Target, a GIY-YIG nuclease family protein from Acidobacteriaceae: MNTRKAAIREFKERAVPRGIFAVRCKATGSVWVDSSPNLTAAKNGLWFMLRTGSHRDKQLQAEWKERSEEQFAFEVLEELDPDTPALAVDDELKAKKAAWIEELKAKAIQK

Starting antibody Fv, numbered sequentially along each chain: VH: EVQLVESGGGLVQPGGSLRLSCAASGFHFKFSSMSWVRQAPGKGLEWVASIYPGDGDTDYADSVKGRFTISADTSKNTAYLQMNSLRAEDTAVYYCARSVSKPTPFYLWGQGTLVTVSS VL: DIQMTQSPSSLSASVGDRVTITCRASQDISDKLAWYQQKPGKAPKLLIYSADTLESGVPSRFSGSGSGTDFTLTISSLQPEDFATYYCQQYYTIPLTFGQGTKVEIK

The two are predicted to dock like this:
Amino acid sequence: MNTRKAAIREFKERAVPRGIFAVRCKATGSVWVDSSPNLTAAKNGLWFMLRTGSHRDKQLQAEWKERSEEQFAFEVLEELDPDTPALAVDDELKAKKAAWIEELKAKAIQK
Amino acid sequence: EVQLVESGGGLVQPGGSLRLSCAASGFHFKFSSMSWVRQAPGKGLEWVASIYPGDGDTDYADSVKGRFTISADTSKNTAYLQMNSLRAEDTAVYYCARSVSKPTPFYLWGQGTLVTVSS
Amino acid sequence: DIQMTQSPSSLSASVGDRVTITCRASQDISDKLAWYQQKPGKAPKLLIYSADTLESGVPSRFSGSGSGTDFTLTISSLQPEDFATYYCQQYYTIPLTFGQGTKVEIK
């Protein structure tokens, strides 16, 4: 029972990569960085909100409207180690996000 | 420990070729834009070429298009400038420079490597 | 192509003086303007980006201002180590272009 529960949890964690991503505007050089508990869905969710004009980050949304969508790129910067203990995930994502914002002189995505 | 080290400069005849290297350390090379900027003796700065190693996207100054090729090897954290059909006006100190994306300013510079094109 | 014109080409000033260097772009570049310092025999060093944002580790006597086409670098109290050539650079569009430079000499 405990071994089966651990295997199910491990499978779920491996199937959904967590990590840090960037959105770049090639025309302006602007970089936004955020973390996501689901990197495989992060781009589609973000692009949907930007396309519909419904994203909360006013600067990112305004730049999206001013520039064409083709000027924006989504990049996975770092995946969190899938073996990261569940209790440490939020702290690790926060720390890695802050480090990437500093390195890339990026903006955090407003929510 | 964040640094850029250029190499490959030297004396070359007009029409010749030379390859410059820029070895990078202390940052995530794949996610930084790399550029070459040159300075002729006693003159100002001139942007030459840029690459974003993450997707391989490149841009060139008109003065070097078709003659120079910028490239990057992410496994070696190194950018290159292949210079062909060299001319006397290409004589300069060549700096590699890092930015966080294109177009942005150059946050980090190497110390430069001298290329002299002379008969 | 966007041409960047610096003024003056050179100047002499005393330690403690307020020094002002201007840079004019041939078209609107928003705030996409950087300033570099270059000492003889050395690589350039970034001082200011986004027209007015001081790079980490740069002394607070350096400041930048401007938007659009007219930009200014100010050194509020010139120090002996500020003897250098200063370049502005636009990064609004490719090709990236620099001003011709301003040489600052200490009297």
């Amino acid at each position: 029972m405990n071994t089966r529960k651990a295997a199910i949890r491990e499978f779920k964690e491996r199937a959904v990569p967590r990590g840090i991503f960037a959105v770049r505007c090639k025309a302006t050089g602007s970089v936004w960085v955020d973390s996501s508990p689901n990197l495989t869905a992060a781009k589609n969710g973000l692009w949907f909100m930007l396309r519909t004009g419904s994203h909360r980050d006013k600067q990112l949304q305004a730049e999206w409207k001013e520039r064409s969508e083709e000027q924006f790129a989504f990049e996975v910067l770092e995946e969190l180690d899938p073996d990261t203990p569940a209790l440490a995930v939020d702290d690790e994502l926060k720390a890695k996000k802050a480090a990437w914002i500093e390195e890339l002189k990026a903006k955090a995505i407003q929510k | 420990e964040v640094q850029l080290v250029e190499s490959g400069g030297g004396l070359v005849q007009p029409g010749g070729s030379l390859r410059l290297s820029c070895a990078a350390s202390g940052f995530h090379f794949k996610f930084s834009s790399m550029s070459w900027v040159r300075q002729a003796p006693g003159k100002g700065l001139e942007w030459v070429a840029s690459i974003y190693p993450g997707d391989g996207d490149t841009d060139y100054a008109d003065s070097v298009k078709g003659r120079f090729t910028i490239s990057a090897d992410t496994s070696k954290n190194t950018a290159y400038l292949q210079m062909n059909s060299l001319r006397a006006e290409d004589t300069a100190v060549y700096y590699c420079a890092r930015s966080v994306s294109k177009p942005t300013p150059f946050y980090l510079w190497g110390q430069g490597t001298l290329v002299t094109v002379s008969s | 192509d966007i041409q960047m014109t610096q003024s003056p080409s050179s100047l002499s000033a005393s330690v403690g003086d307020r020094v002002t260097i201007t840079c004019r772009a041939s078209q609107d570049i928003s705030d996409k303007l950087a300033w570099y310092q270059q000492k003889p025999g050395k690589a350039p060093k970034l001082l200011i980006y986004s027209a007015d944002t001081l790079e980490s580790g740069v002394p607070s006597r350096f400041s930048g201002s401007g938007s659009g086409t007219d930009f200014t670098l100010t050194i509020s109290s010139l120090q002996p180590e500020d003897f250098a050539t200063y370049y502005c650079q636009q990064y609004y569009t490719i090709p990236l272009t620099f001003g011709q430079g301003t040489k600052v000499e200490i009297k």

All structures and effects on binding described here were predicted by computer, not measured.

## Round 1

The substitutions were VH Tyr52 to Val, VH Tyr107 to Met and VL Tyr49 to Ala. VH Tyr52 had packed against and hydrogen-bonded to the target's Arg24 and Glu75. VH Tyr107 had rested on the target's Lys105, which VL Tyr49 only grazed. The predicted verdict was a large loss, with no reliable placement of the antibody. Removing three tyrosines together left the cause unassigned.

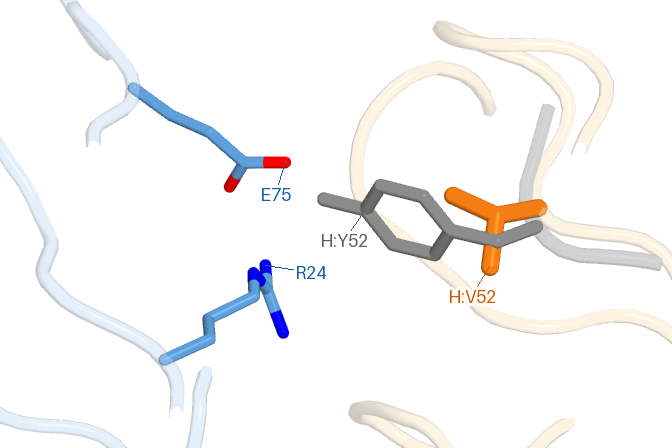
VH Tyr52 to Val beside the target's Arg24 and Glu75, with the old side chain gray, the new one orange and target residues blue. The close-ups each come from a single predicted structure, whose polar contacts are dashed; the text counts only contacts that most of the models share.

## Round 2

This round changed VH Phe31 to Tyr, VH Val100 to Ile and VH Tyr107 to Lys. Phe31 had packed on the target's Glu75, Leu77 and Trp100, Val100 on its Leu104, and Tyr107 on its Lys105. The backbones of Phe31 and Val100 had hydrogen-bonded to the target's Arg24. Modelling indicated a severe impairment, again without a dependable complex. Crowding or repulsion between lysines may have contributed.

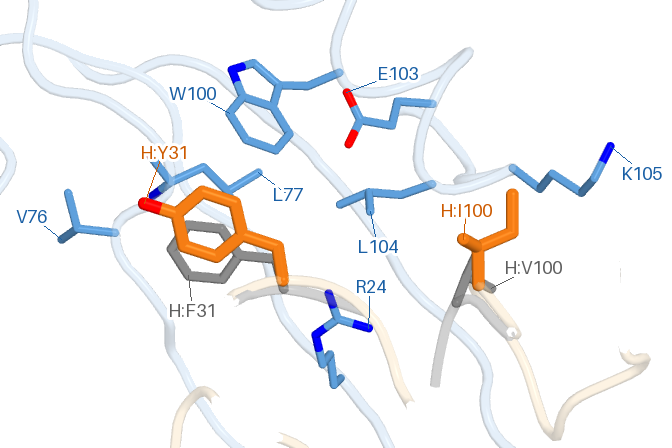
VH Phe31 to Tyr and Val100 to Ile, overlaid on the earlier pose, near the target's Arg24, Leu77, Trp100 and Leu104.

## Round 3

Next came VH Ser32 to Tyr, Pro103 to Leu and Tyr107 to Leu. Ser32 had no steady contact, Pro103 skimmed the target's Lys26 to Gly29 loop, and Tyr107 lay on its Lys105. Predicted binding basically went nowhere. Tyr32 hydrogen-bonded to the target's Glu103 and Leu103 packed on the loop, but Leu107 hardly reached Lys105 and VH His28 lost its backbone bond to Glu103. Gains and losses may have cancelled.

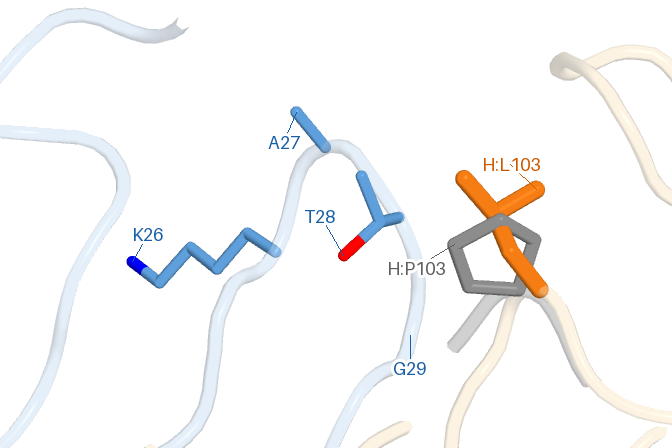
VH Pro103 to Leu beside the target's Lys26 to Gly29.

## Round 4

VH Phe31 to Ala removed the ring lying on the target's Glu75, Leu77 and Trp100. Against the best design so far, the computed outcome was strongly negative, and no convincing complex emerged. A methyl group probably covered too little of this largely hydrophobic patch.

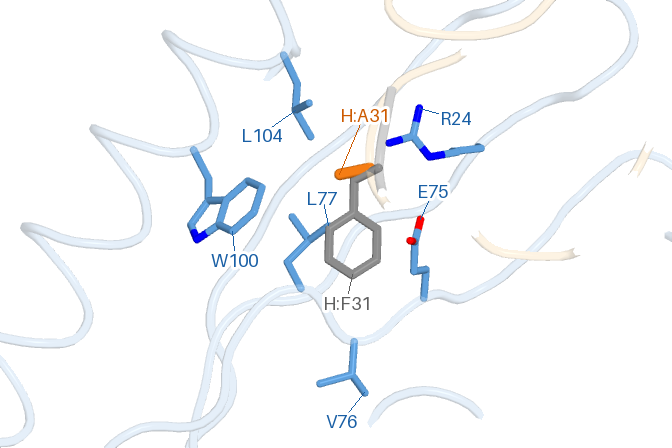
VH Phe31 to Ala near the target's Arg24, Glu75, Leu77 and Trp100.

## Round 5

The substitutions were VH Lys102 to Leu and Pro103 to Ser, both at the fringe of the target's Lys26 to Gly29 loop, and VH Tyr107 to Glu, at its Lys105. The predicted result was parity with the best design so far. Glu107 formed a salt bridge with Lys105 and Ser103 touched the target's Thr28, while Leu102 made no steady contact and VH Thr104 left Gly29. Exposed salt bridges often yield little, since water already satisfies both charges.

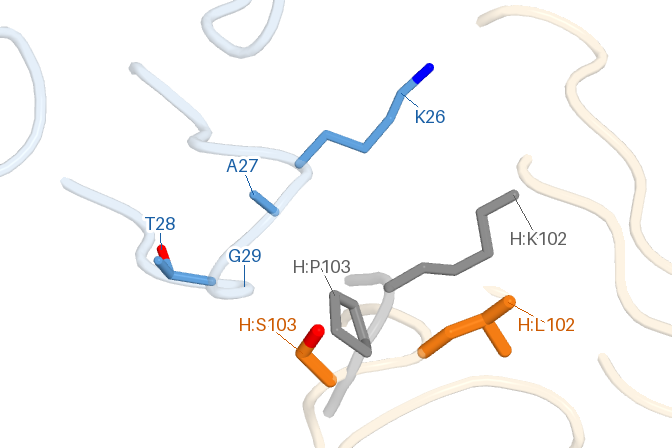
VH Pro103 to Ser and Lys102 to Leu beside the target's Lys26 to Gly29.

## Round 6

VH Lys102 to Leu was tried alone, in CDR-H3, where the lysine had brushed the target's Lys26 and Gly29. The predicted verdict was a gain, and the substitution was carried forward. Leucine made equally little contact, but VH Pro103 now packed on the target's Thr28. Removing a positive charge near Lys26 may have helped, although the contacts did not establish why.

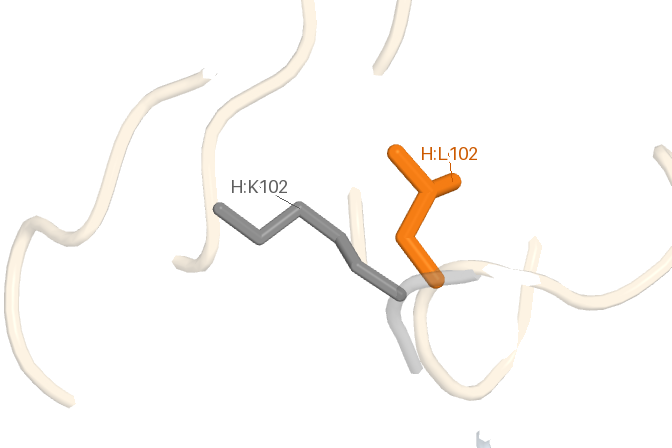
VH Lys102 to Leu, with no target residue close enough to draw.

## Round 7

VH Ser32 to Asn replaced a CDR-H1 residue with no steady contact. The model called it a wash. Asn32 hydrogen-bonded to the target's Glu103, and VH Ser101 traded packing on the target's Gly29 for a bond to its backbone. The added bonds perhaps only repaid the cost of displacing water.

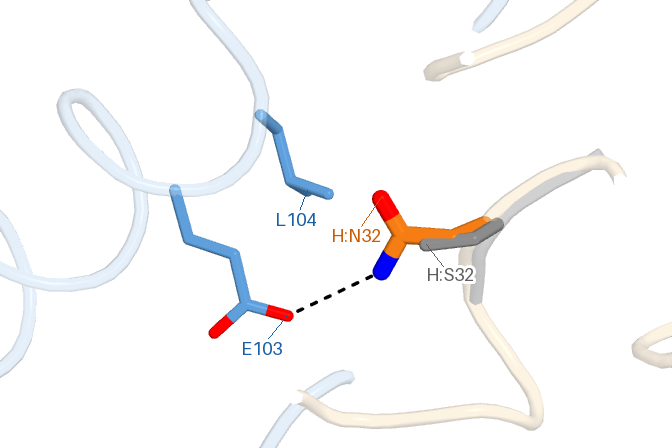
VH Ser32 to Asn near the target's Glu103 and Leu104.

## Round 8

This round combined VH Phe27 to Tyr, Phe31 to Val and Thr104 to Ser. The old residues had, respectively, grazed the target's Glu103, covered its Glu75, Leu77 and Trp100, and packed on its Gly29. Predicted binding stayed about level. Tyr27 remained peripheral and Ser104 lost contact. Val31 gave up Glu75 and the backbone bond to the target's Arg24 but still reached Leu77 and Trp100, which may explain why this combination was tolerated.

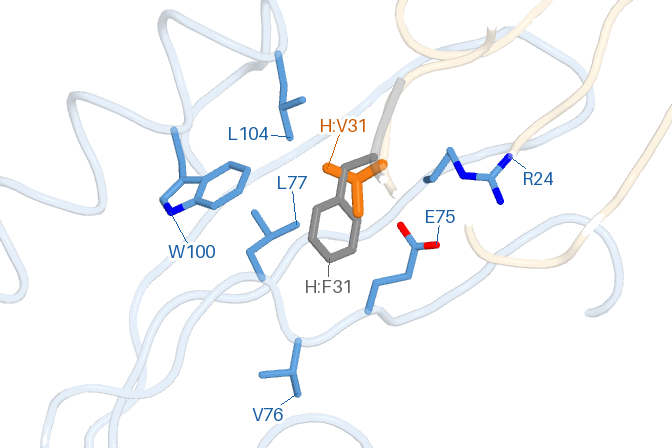
VH Phe31 to Val near the target's Arg24, Glu75, Leu77 and Trp100.

## Round 9

VH Pro103 to Leu altered a residue now packed on the target's Ala27 and Thr28. The computed outcome was negative for binding. Leucine kept only Ala27, and VH Arg98 swapped its bond to the backbone of the target's Glu103 for a salt bridge with it. CDR-H3 may have settled less favorably.

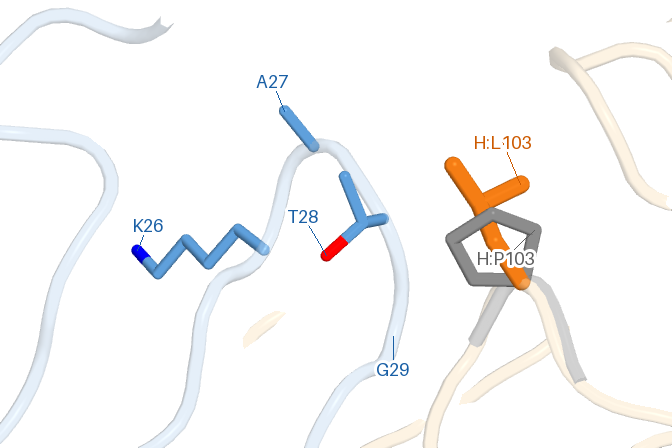
VH Pro103 to Leu beside the target's Lys26 to Gly29.

## Round 10

The substitutions were VH Phe27 to Tyr, VH Ser101 to Tyr and VL Glu55 to Gly. Phe27 had skimmed the target's Glu103, Ser101 had touched its Gly29, and Glu55 had formed a salt bridge with its Lys105. The prediction was a large loss relative to the best design so far. Tyr101 spread over the target's Arg24, Cys25, Lys26 and Gly29, but the Lys105 bridge vanished and VH Arg98 again exchanged its bond to the Glu103 backbone for a salt bridge. Either the bulky ring or the missing charge could have been responsible.

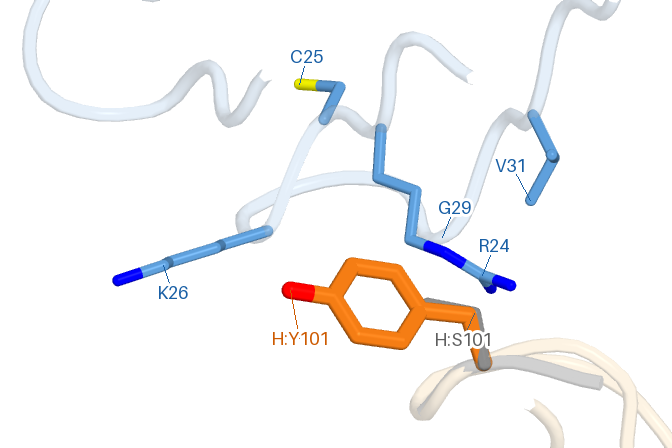
VH Ser101 to Tyr near the target's Arg24, Cys25, Lys26, Gly29 and Val31.

## Round 11

Next came VH Ser32 to Asn, Asp55 to Asn and Pro103 to Phe. Ser32 had lacked a steady partner, Asp55 had formed a salt bridge with the target's Lys26, and Pro103 had packed on its Ala27 and Thr28. The predicted verdict was a gain, and all three were kept. Asn32 bonded to the target's Glu103, Asn55 lost contact and Phe103 rested on Ala27. Asn32 alone had been neutral, so the benefit presumably involved the others, though the contacts did not explain it.

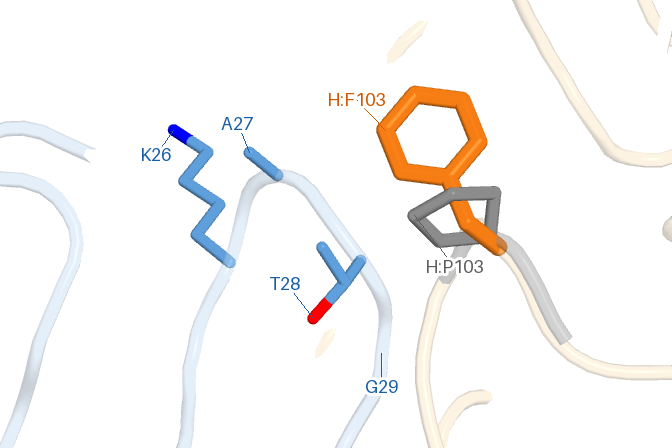
VH Pro103 to Phe beside the target's Lys26 to Gly29.

## Round 12

VH Tyr107 to Leu replaced the ring on the target's Lys105. This was a probable wash in the model. Leucine still packed there, suggesting that an aliphatic side chain could cover the lysine's hydrocarbon stem. New hydrogen bonds, from VH Ser101 to the target's Arg24 and from VL Lys32 to its Thr28 backbone, brought no evident benefit.

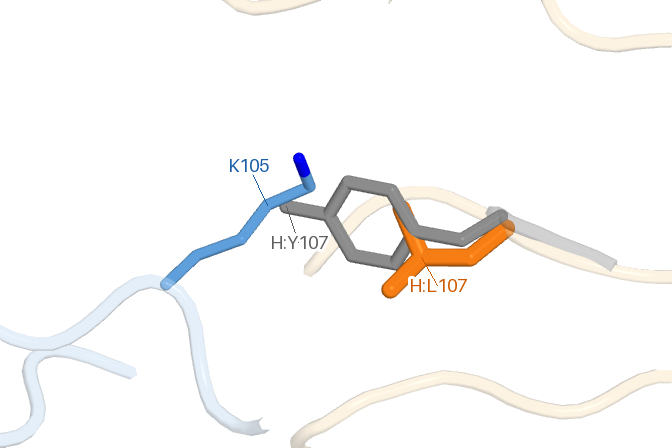
VH Tyr107 to Leu beside the target's Lys105.

## Round 13

This round changed VH Asn32 to Ala, Val100 to Pro and Phe103 to Ser. Asn32 had bonded to the target's Glu103, Val100 had engaged its Arg24 and Leu104, and Phe103 had lain on its Ala27. Predicted binding fell steeply. Pro100 kept valine's contacts, but Ala32 and Ser103 scarcely reached the target, and VH Arg98 lost its bond to the Glu103 backbone. Several losses probably added up.

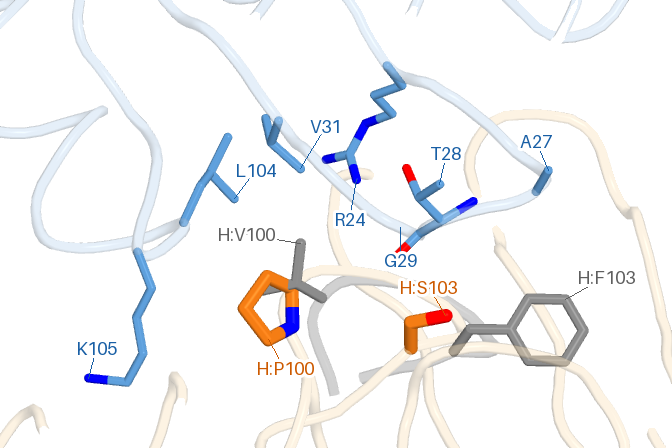
VH Val100 to Pro and Phe103 to Ser near the target's Arg24, Ala27, Thr28, Gly29 and Leu104.

## Round 14

VH Phe31 to Met revisited the ring on the target's Glu75, Leu77 and Trp100. The computed outcome was negative. Methionine retained Leu77, Trp100 and the backbone bond to the target's Arg24, but lost Glu75. Its flexible chain may have fitted the patch less snugly.

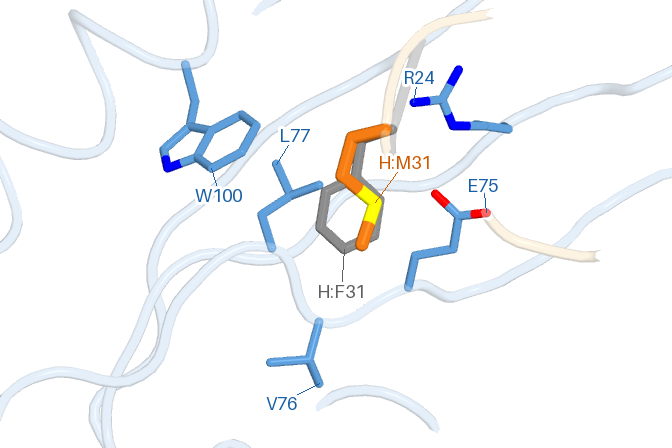
VH Phe31 to Met near the target's Arg24, Glu75, Val76, Leu77 and Trp100.

## Round 15

The substitutions were VH Phe31 to Trp, on the target's Leu77 and Trp100 patch, with VH Tyr107 to Lys and VL Glu55 to Tyr, both at its Lys105. The predicted result was a large loss, with no trustworthy binding arrangement. Tryptophan may have been too large, and Lys105 would have faced a like charge while losing its acidic partner.

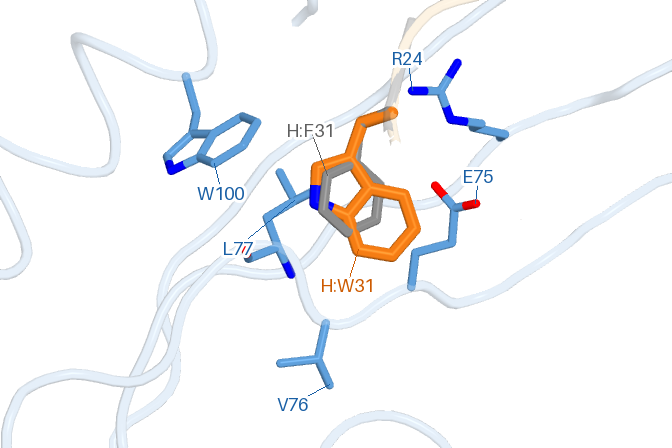
VH Phe31 to Trp, overlaid on the earlier pose, near the target's Arg24, Glu75, Val76, Leu77 and Trp100.

## Round 16

This round combined VH Gly54 to Lys, Ser99 to Gly and Tyr107 to Leu. Only Tyr107 had made steady contact, with the target's Lys105. The predicted verdict was a gain, and all three were carried forward. Lys54 packed on the target's Glu75, Leu107 and VL Tyr49 on its Lys105, and VH Ser101 and Phe103 on its Gly29, which VH Thr104 left. Leu107 alone had been neutral, so favorable charge near Glu75 or a reshaping of CDR-H3 by Gly99 may have contributed.

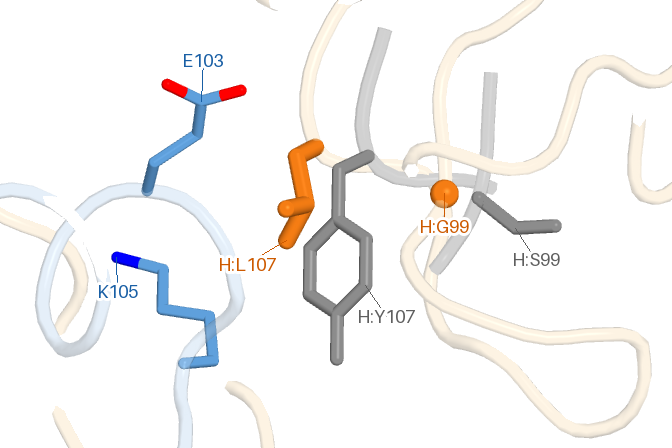
VH Tyr107 to Leu and Ser99 to Gly near the target's Glu103 and Lys105.

## Round 17

VH Tyr52 to Lys replaced the CDR-H2 residue that packed on and hydrogen-bonded to the target's Arg24 and Glu75. Modelling indicated a severe impairment. Lys52 put a positive charge beside Arg24, and VH Asp57 lost its salt bridge to the target's Lys26. Repulsion probably compounded the loss of tyrosine's contacts.

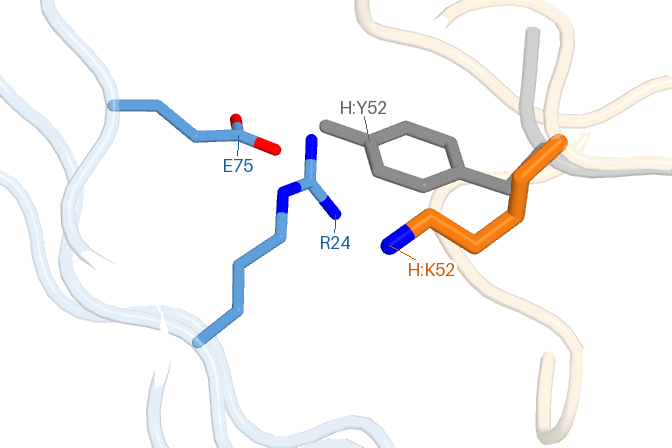
VH Tyr52 to Lys beside the target's Arg24 and Glu75.

## The final design

The best design came from round 16 and was predicted to bind far better than the start, with a confidently modelled interface. It carried VH Asn32, Lys54, Asn55, Gly99, Leu102, Phe103 and Leu107.

Final sequence: VH: EVQLVESGGGLVQPGGSLRLSCAASGFHFKFNSMSWVRQAPGKGLEWVASIYPKNGDTDYADSVKGRFTISADTSKNTAYLQMNSLRAEDTAVYYCARGVSLFTPFLLWGQGTLVTVSS VL: DIQMTQSPSSLSASVGDRVTITCRASQDISDKLAWYQQKPGKAPKLLIYSADTLESGVPSRFSGSGSGTDFTLTISSLQPEDFATYYCQQYYTIPLTFGQGTKVEIK

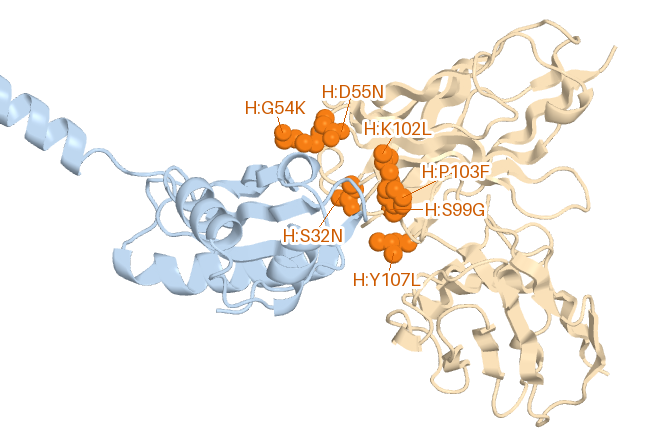
The final complex, with the target pale blue, the binder pale orange and side chains that differ from the start as orange spheres.

The predictions favored a hydrophobic side chain, preferably phenylalanine, at VH 31 over the target's Leu77 and Trp100, and tyrosine at VH 52 across its Arg24 and Glu75. The best design held the target's helical Glu103 through hydrogen bonds from VH His28, Asn32 and Arg98, and its Leu104 with VH Val100. Small VH Ser101 and aromatic Phe103 lay against the target's Ala27 to Gly29 loop, and VH Asp57 paired with its Lys26. The target's Lys105 accepted tyrosine or leucine at VH 107, alongside acidic VL Glu55.

The predictions argued against alanine or methionine at VH 31, lysine at VH 52 or 102, and leucine in place of VH Pro103. Larger rings at VH 31 or 101, lysine at VH 107 and removal of VL Glu55 also looked unfavorable, although these were tested only in combinations.